Q: What is the target, and where is the site?

A: It is a DUSAM domain-containing protein from Haloferax, possibly just one domain of it. The site is a mostly helical surface with both hydrophobic and charged side chains.

Q: Here is the target sequence: MTDAVDLPVRVRDALTAAFGDAREAIRSGDTETARECTEKASRILQHKVPPSPLKEQLKHGLAAVERTVADEPLVASEYLRLMKQLLDE

And here is the starting binder, a nanobody: EVQLVESGGGLVQPGGSLRLSCAASGGTLISGFVGWFRQAPGKEREFVAAIFVRSGVTAYADSVKGRFTISADNSKNTAYLQMNSLKPEDTAVYYCAKDNGEKPPDWGQGTLVTVSS

In silico complex, binder last:
């Protein structure tokens, strides 16, 4: 697929950082910080990303992270990795 | 309410292949992403592979990369996991899951894969 979403570098970097911070919080067992990081990502997504397939995919990914982070944190961490990979493509 | 049915598991020799299916009903797979996970007895469920159905973007656990391929067929509302070059350490119950909004992920019942000589 060649339909890459054109995000400003600052927005892409902010989302990538939020996803990474969430994964680090999960490694530390800090579910509250992980949720704060994903909420930050959600606000960036809502306000800085135009309607697009990428936006919809990331909304679904963040919802999946929220539902799994407390009870299945390794699953949530892999969802975050997938979302970071989406941003790189 | 989305219901998922896994199938295609069985007993296979090391080096063999299996194709798992994850058929969805009561909802569509295309609205989000589909993941395959596995759980060996007494262990935590671990990630295997996932696909964002609309874009086709995939991710794989390092332990299966190059051996497993995830795909989806929207017309059949089904996701697949093609497993090649199977190893004994791939032995587990395999689950698929779909995430579709704010509800908990929908886990299937699982399908057992046993890789043994």

How should I read the results?

A: All structures and binding outcomes here are computed predictions, with no assay behind them. Numbering runs sequentially along each chain, not by an antibody scheme. Mutations are always in the binder, and each mutant is built on and compared with the current lead, initially the starting design.

Q: What happens with p.Ser31Glu and p.Gly32Tyr in CDR1?

A: Binder Ser31 has a backbone hydrogen bond with target His60, which Gly32 only grazes. The mutant scores below the current lead. It has no reliable pose, and neither mutation can be singled out.

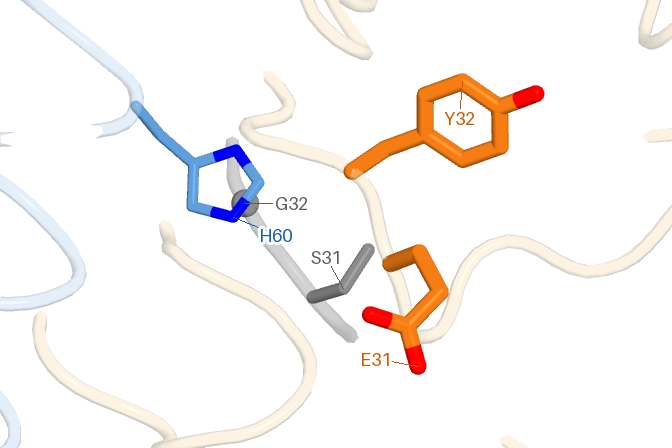
Mutations p.Ser31Glu and p.Gly32Tyr near target His60, with old side chains gray, new ones orange and target residues blue. Dashes in these pictures mark polar contacts in a single prediction; the text follows the consensus of the predictions, so the two can differ.

Q: And p.Val57Thr in CDR2?

A: Binder Val57 rests against target Leu86. The mutation is predicted to be harmful, and the new contacts are uncertain. Threonine swaps a methyl for a hydroxyl, which probably suits a leucine neighbor less well.

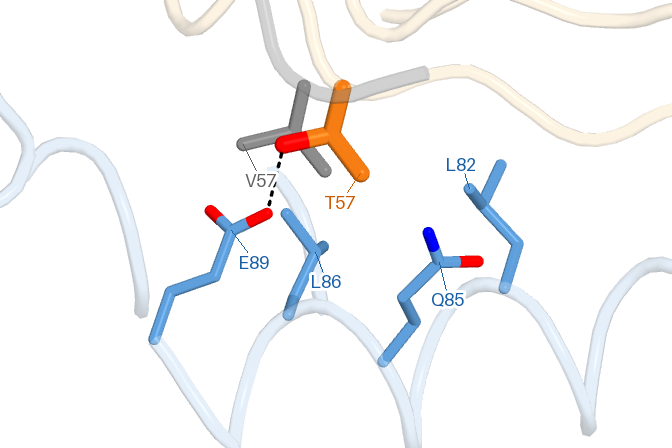
Mutation p.Val57Thr beside target Leu82, Gln85, Leu86 and Glu89.

Q: What about p.Ser31Met with p.Asn100Gln?

A: Binder Ser31 has its backbone bond to target His60, while Asn100 in CDR3 brushes target His60 and Arg67. The pair is predicted to be harmless but brings no gain, so the current lead stays. No dependable pose explains this.

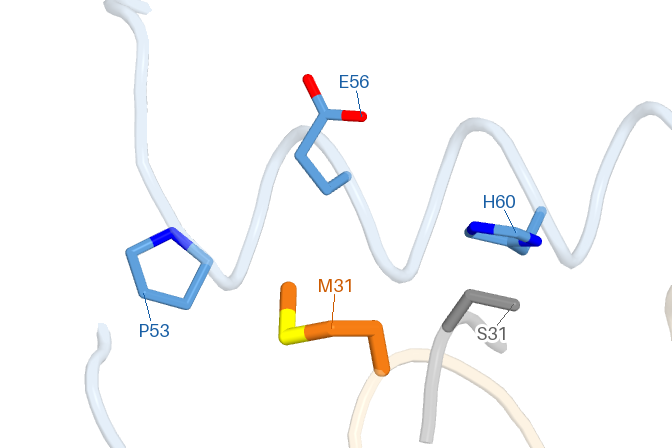
Mutation p.Ser31Met near target Pro53, Glu56 and His60.

Q: How do p.Ser31His and p.Ala59Asn fare?

A: Binder Ser31 bonds to target His60, and Ala59 in CDR2 lies against target Leu82. The combination is computed to be unfavorable. Its placement is unresolved, though a polar amide may be a poor partner for leucine.

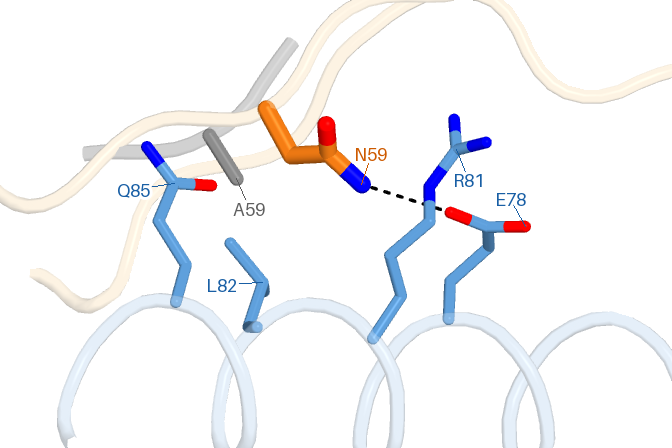
Mutation p.Ala59Asn among target Glu78, Arg81, Leu82 and Gln85.

Q: What do p.Gly32Phe and p.Pro105Ile do?

A: Binder Gly32 hardly reaches target His60, and Pro105 in CDR3 sits against target Arg67 and Thr68. This mutant scores far above the current lead and replaces it. Phe32 now packs against target His60, and Ile105 against target Thr68, Glu72 and Val75.

Binder Phe33 trades target Ala64 for Val75 and Glu78, and binder Phe37 gains target Leu74. The binder's Ser31 backbone bond and its Arg45 salt bridge to target Glu72 disappear. Broader hydrophobic packing plausibly outweighs those losses, but the credit belongs to the pair.

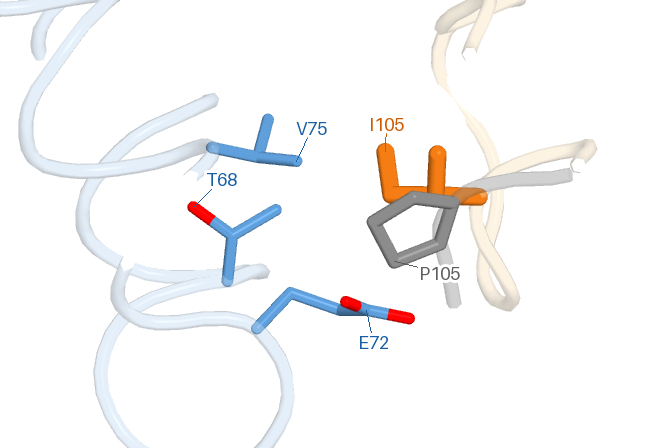
Mutation p.Pro105Ile near target Thr68, Glu72 and Val75, with the old binder laid onto the new pose.

Q: What about p.Ala50Met in CDR2?

A: Binder Ala50 contacts target Leu82. The mutation is predicted to be very harmful. No credible pose emerges, but methionine may simply be too long for the space.

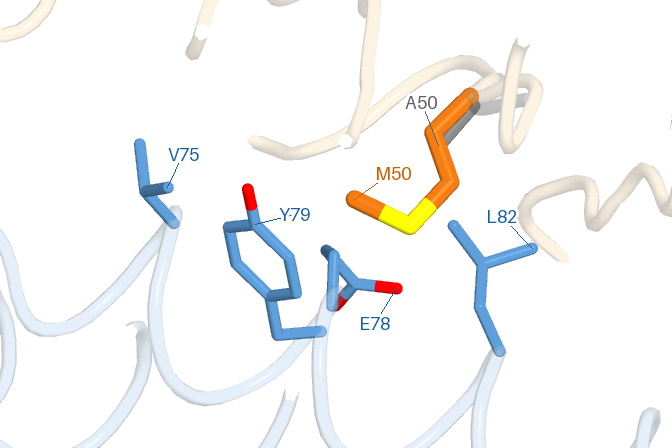
Mutation p.Ala50Met overlaid on the earlier pose, with target Val75, Glu78, Tyr79 and Leu82.

Q: And p.Asp99Glu, p.Glu102Asp and p.Ile105Leu, all in CDR3?

A: Binder Asp99 forms a salt bridge with target Arg67 and both hydrogen-bonds to and leans on target Tyr79. Binder Glu102 skims that arginine, and Ile105 covers target Thr68, Glu72 and Val75. The mutant scores far below the current lead. Without a trustworthy pose the cause is unclear, although keeping charge and hydrophobicity is evidently not enough.

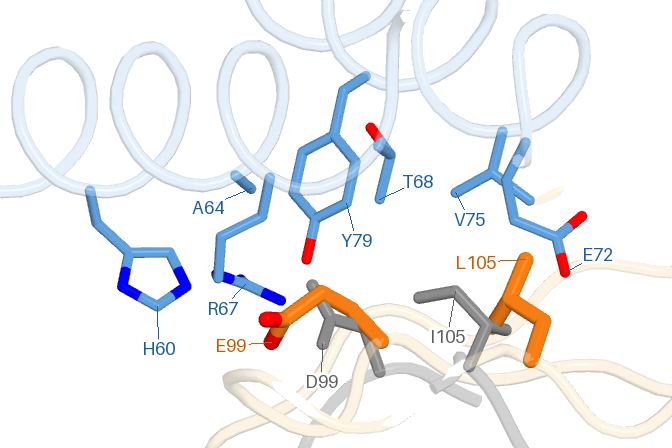
Mutations p.Asp99Glu and p.Ile105Leu overlaid on the earlier pose, near target Arg67, Thr68, Glu72, Val75 and Tyr79.

Q: How does p.Pro104Gly fare?

A: Binder Pro104, in CDR3, has no lasting target contact in the current lead. The mutation is predicted to be helpful and is carried forward. Glycine has no steady contact either, but binder Phe32 gains target Tyr79. A more flexible loop may let the binder settle better.

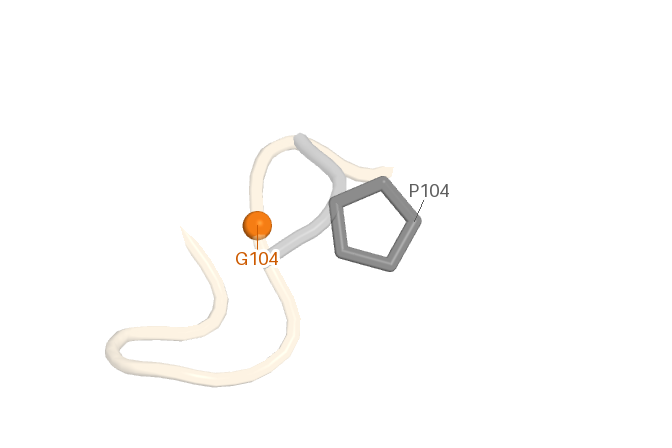
Mutation p.Pro104Gly, with no target residue close enough to draw.

Q: What comes of p.Ala50Tyr, p.Asp99Val and p.Gly101Gln?

A: Binder Ala50 now just grazes target Leu82, Asp99 engages target Arg67 and Tyr79, and Gly101 has a backbone hydrogen bond with that arginine. The set is computed to be strongly unfavorable, with no settled pose. Valine cannot keep the salt bridge, and tyrosine may crowd position 50, as suspected for methionine.

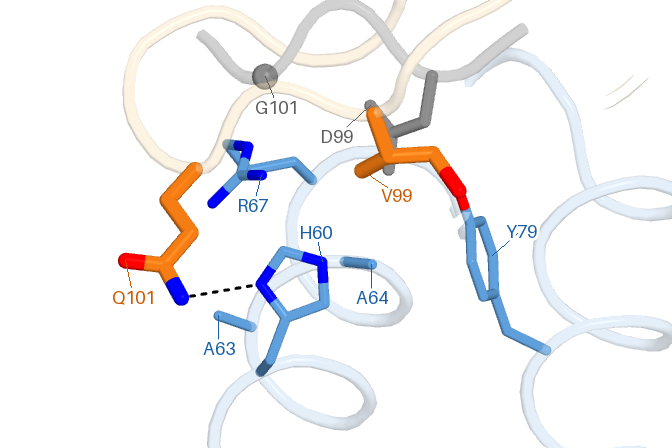
Mutations p.Asp99Val and p.Gly101Gln near target His60, Ala64, Arg67 and Tyr79.

Q: And p.Asp99Glu, p.Gly101Pro and p.Ile105Ser?

A: Binder Asp99 and Gly101 hold those same contacts, and Ile105 lies on target Thr68, Glu72 and Val75. The trio is computed to be favorable and gives the new current lead. Glu99 keeps the salt bridge to target Arg67 but moves its hydrogen bonding and packing from target Tyr79 to His60. Pro101 retains the backbone bond, and Ser105 hydrogen-bonds to target Glu72 through backbone and side chain. Binder Phe32 gains target Gly61, while binder Trp107 loses its packing against target Glu72.

The new polar bonds may repay the lost packing. Since p.Asp99Glu also occurs in a losing mutant, its value may depend on its neighbors.

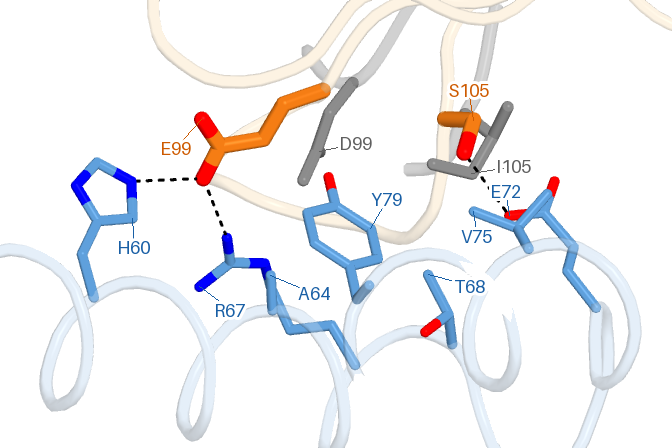
Mutations p.Asp99Glu and p.Ile105Ser near target His60, Arg67, Glu72 and Tyr79.

Q: What about p.Phe52Ile with p.Pro101Gln?

A: Binder Phe52, in CDR2, spans target Tyr79, Leu82, Met83 and Leu86, and Pro101 has the backbone bond to target Arg67. The mutant scores below the current lead. Ile52 reaches only the leucines, and Gln101 merely brushes target His60 and Arg67. Either loss could be responsible.

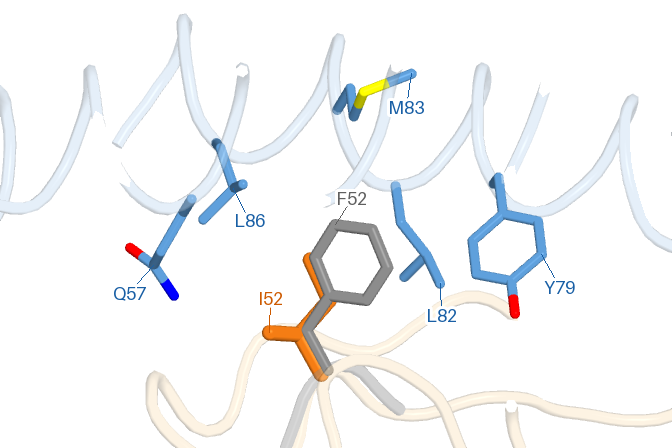
Mutation p.Phe52Ile facing target Tyr79, Leu82, Met83 and Leu86.

Q: And p.Ile51Tyr, p.Phe52Met and p.Thr58His in CDR2?

A: Binder Phe52 covers that same patch, Ile51 lightly touches target Leu82, and Thr58 grazes target Leu82 and Gln85. Together the mutations are predicted to be very harmful. Tyr51 has no stable contact, Met52 keeps only the leucines, and binder Ala59 loses target Leu82. His58 makes a backbone hydrogen bond with target Gln85, apparently too little to offset the thinner packing.

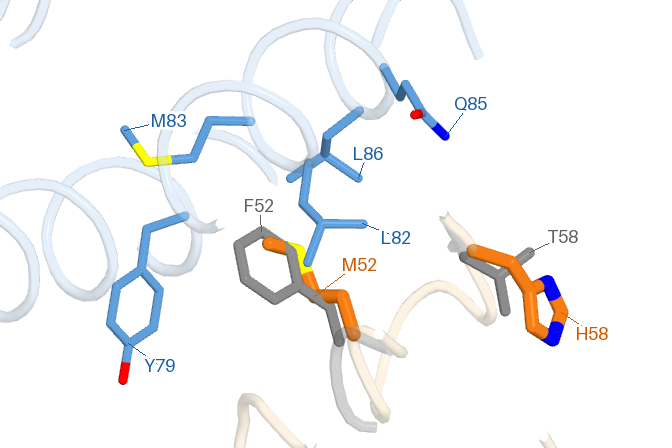
Mutations p.Phe52Met and p.Thr58His with target Tyr79, Leu82, Met83, Gln85 and Leu86.

Q: How do p.Val57Ala and p.Gly104His fare?

A: Binder Val57 meets target Gln85 and Leu86, while Gly104 skims target Arg67, Thr68 and Glu72. The mutant scores far below the current lead and cannot be placed reliably. Alanine may cover too little surface, or histidine may hinder the loop.

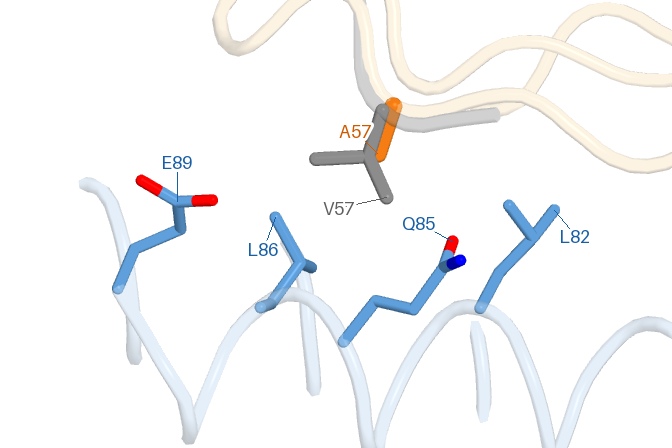
Mutation p.Val57Ala beside target Leu82, Gln85, Leu86 and Glu89.

Q: What happens with p.Phe52Ser, p.Arg54Glu and p.Gly104Arg?

A: Binder Phe52 sits on its hydrophobic patch, Arg54 in CDR2 has no steady partner, and Gly104 has only those glancing contacts. The set is computed to be highly unfavorable. The pose is uncertain, but serine is unlikely to replace the ring's packing, and the charge changes may contribute.

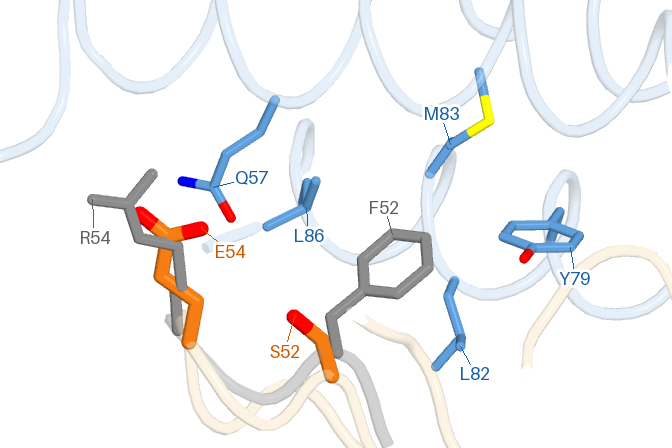
Mutations p.Phe52Ser and p.Arg54Glu overlaid on the earlier pose, with target Gln57, Tyr79, Leu82, Met83 and Leu86.

Q: And p.Phe33Lys with p.Thr58Arg?

A: Binder Phe33, in CDR1, nestles against target Val75, Glu78, Tyr79 and Leu82, and Thr58 grazes target Leu82 and Gln85. The pair is predicted to be very harmful, leaving no convincing pose. Burying lysine's charge in a largely hydrophobic spot is one plausible cost.

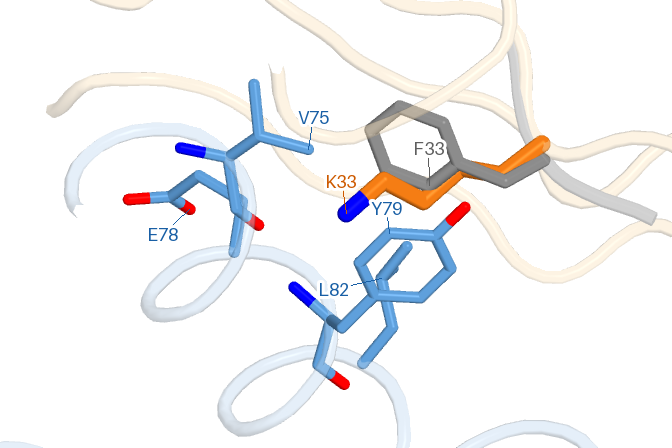
Mutation p.Phe33Lys overlaid on the earlier pose, with target Val75, Glu78, Tyr79 and Leu82.

Q: What about p.Leu29Gly and p.Val53Thr?

A: Neither binder residue, in CDR1 and CDR2 respectively, touches the target consistently. The mutant scores above the current lead and takes its place. The new residues also lack steady contacts, and binder Phe32 loses target Gly61, so the contacts do not explain the gain.

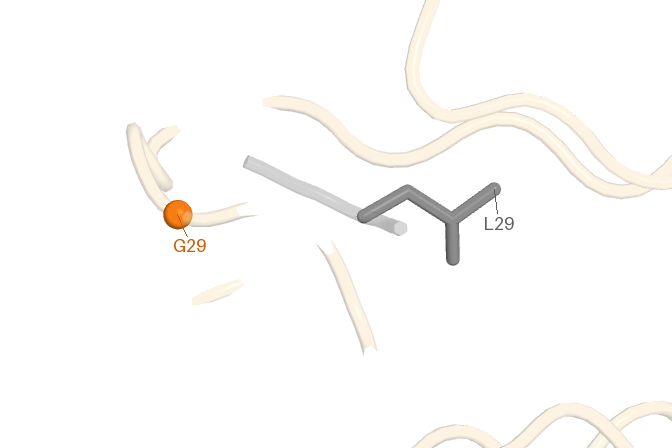
Mutation p.Leu29Gly, with the old binder laid onto the new pose and no target residue near enough to draw.

Q: What does p.Arg54Lys do?

A: Binder Arg54 now brushes target Gln57 and His60. The mutant scores about level with the current lead, which stays. Lys54 only grazes target Gln57, suggesting that either positive side chain serves at this edge.

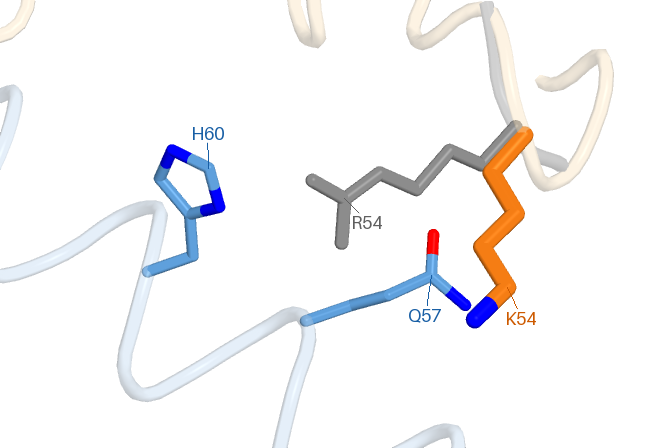
Mutation p.Arg54Lys near target Gln57 and His60.

Q: And p.Phe32Tyr, p.Phe33Leu and p.Arg54Lys together?

A: Binder Phe32 lies against target Gln57, His60 and Tyr79, and Phe33 against target Val75, Glu78, Tyr79 and Leu82, while binder Arg54 has only its light contacts. The combination is computed to be strongly unfavorable. Tyr32 keeps only target His60, Leu33 only target Tyr79, and Lys54 skims target Gln57.

Binder Phe52 loses target Tyr79 and binder Ala59 loses target Arg81, although binder Ser55 gains a hydrogen bond to target Gln57 and Trp107 regains packing against target Glu72. Because p.Arg54Lys alone is neutral, the phenylalanine replacements are the likelier cause.

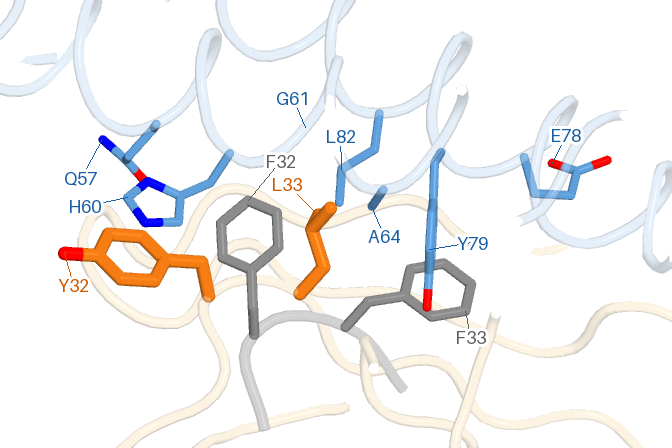
Mutations p.Phe33Leu and p.Phe32Tyr near target Gln57, His60, Glu78, Tyr79 and Leu82.

Q: How do p.Val57Tyr, p.Pro101Asp and p.Ser105Lys fare?

A: Binder Val57 contacts target Leu82 and Leu86, Pro101 has the backbone bond to target Arg67, and Ser105 bonds to target Glu72. This mutant scores far below the current lead. Its contacts are unresolved, but tyrosine may be too bulky, and lysine may not reproduce serine's short-range bonds despite complementing the glutamate's charge.

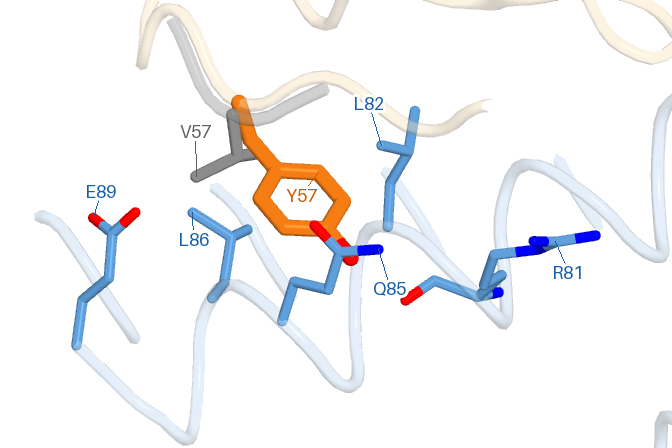
Mutation p.Val57Tyr overlaid on the earlier pose, near target Arg81, Leu82, Gln85 and Leu86.

Q: Which design is best overall?

A: It carries p.Leu29Gly, p.Gly32Phe, p.Val53Thr, p.Asp99Glu, p.Gly101Pro, p.Pro104Gly and p.Pro105Ser. It scores far above the starting design, and its interface is predicted with confidence.

Its sequence is: EVQLVESGGGLVQPGGSLRLSCAASGGTGISFFVGWFRQAPGKEREFVAAIFTRSGVTAYADSVKGRFTISADNSKNTAYLQMNSLKPEDTAVYYCAKENPEKGSDWGQGTLVTVSS

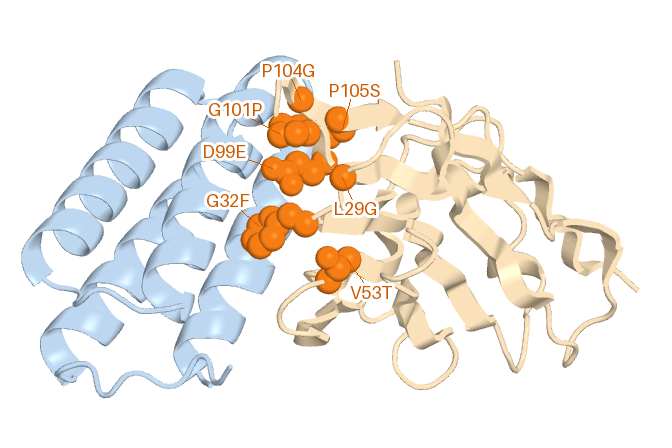
The final complex, with the target pale blue, the binder pale orange and side chains that differ from the start as orange spheres.

Q: So what does this target want from a binder?

A: The predictions favor an aromatic core: binder Phe32 on target Gln57, His60 and Tyr79, Phe33 on target Val75, Glu78, Tyr79 and Leu82, and Phe52 on target Tyr79, Leu82, Met83 and Leu86. Beside it they favor a small binder Ala50 and a compact, hydrophobic Val57. The binder's framework extends the packing, with Phe37 on target Leu74 and Val75, and Phe47 on target Glu78 and Arg81.

In CDR3 they favor polar contacts: Glu99 with target His60 and Arg67, backbone bonds from Asn100 and Pro101 to that arginine, and Ser105, joined by framework Trp107, bonding to target Glu72. Glycine is preferred at binder position 104.

They disfavor methionine at binder position 50 and threonine at 57. With less certainty, since those mutations come in combinations, they also argue against replacing the core phenylalanines, resizing Val57 or putting large side chains at 104.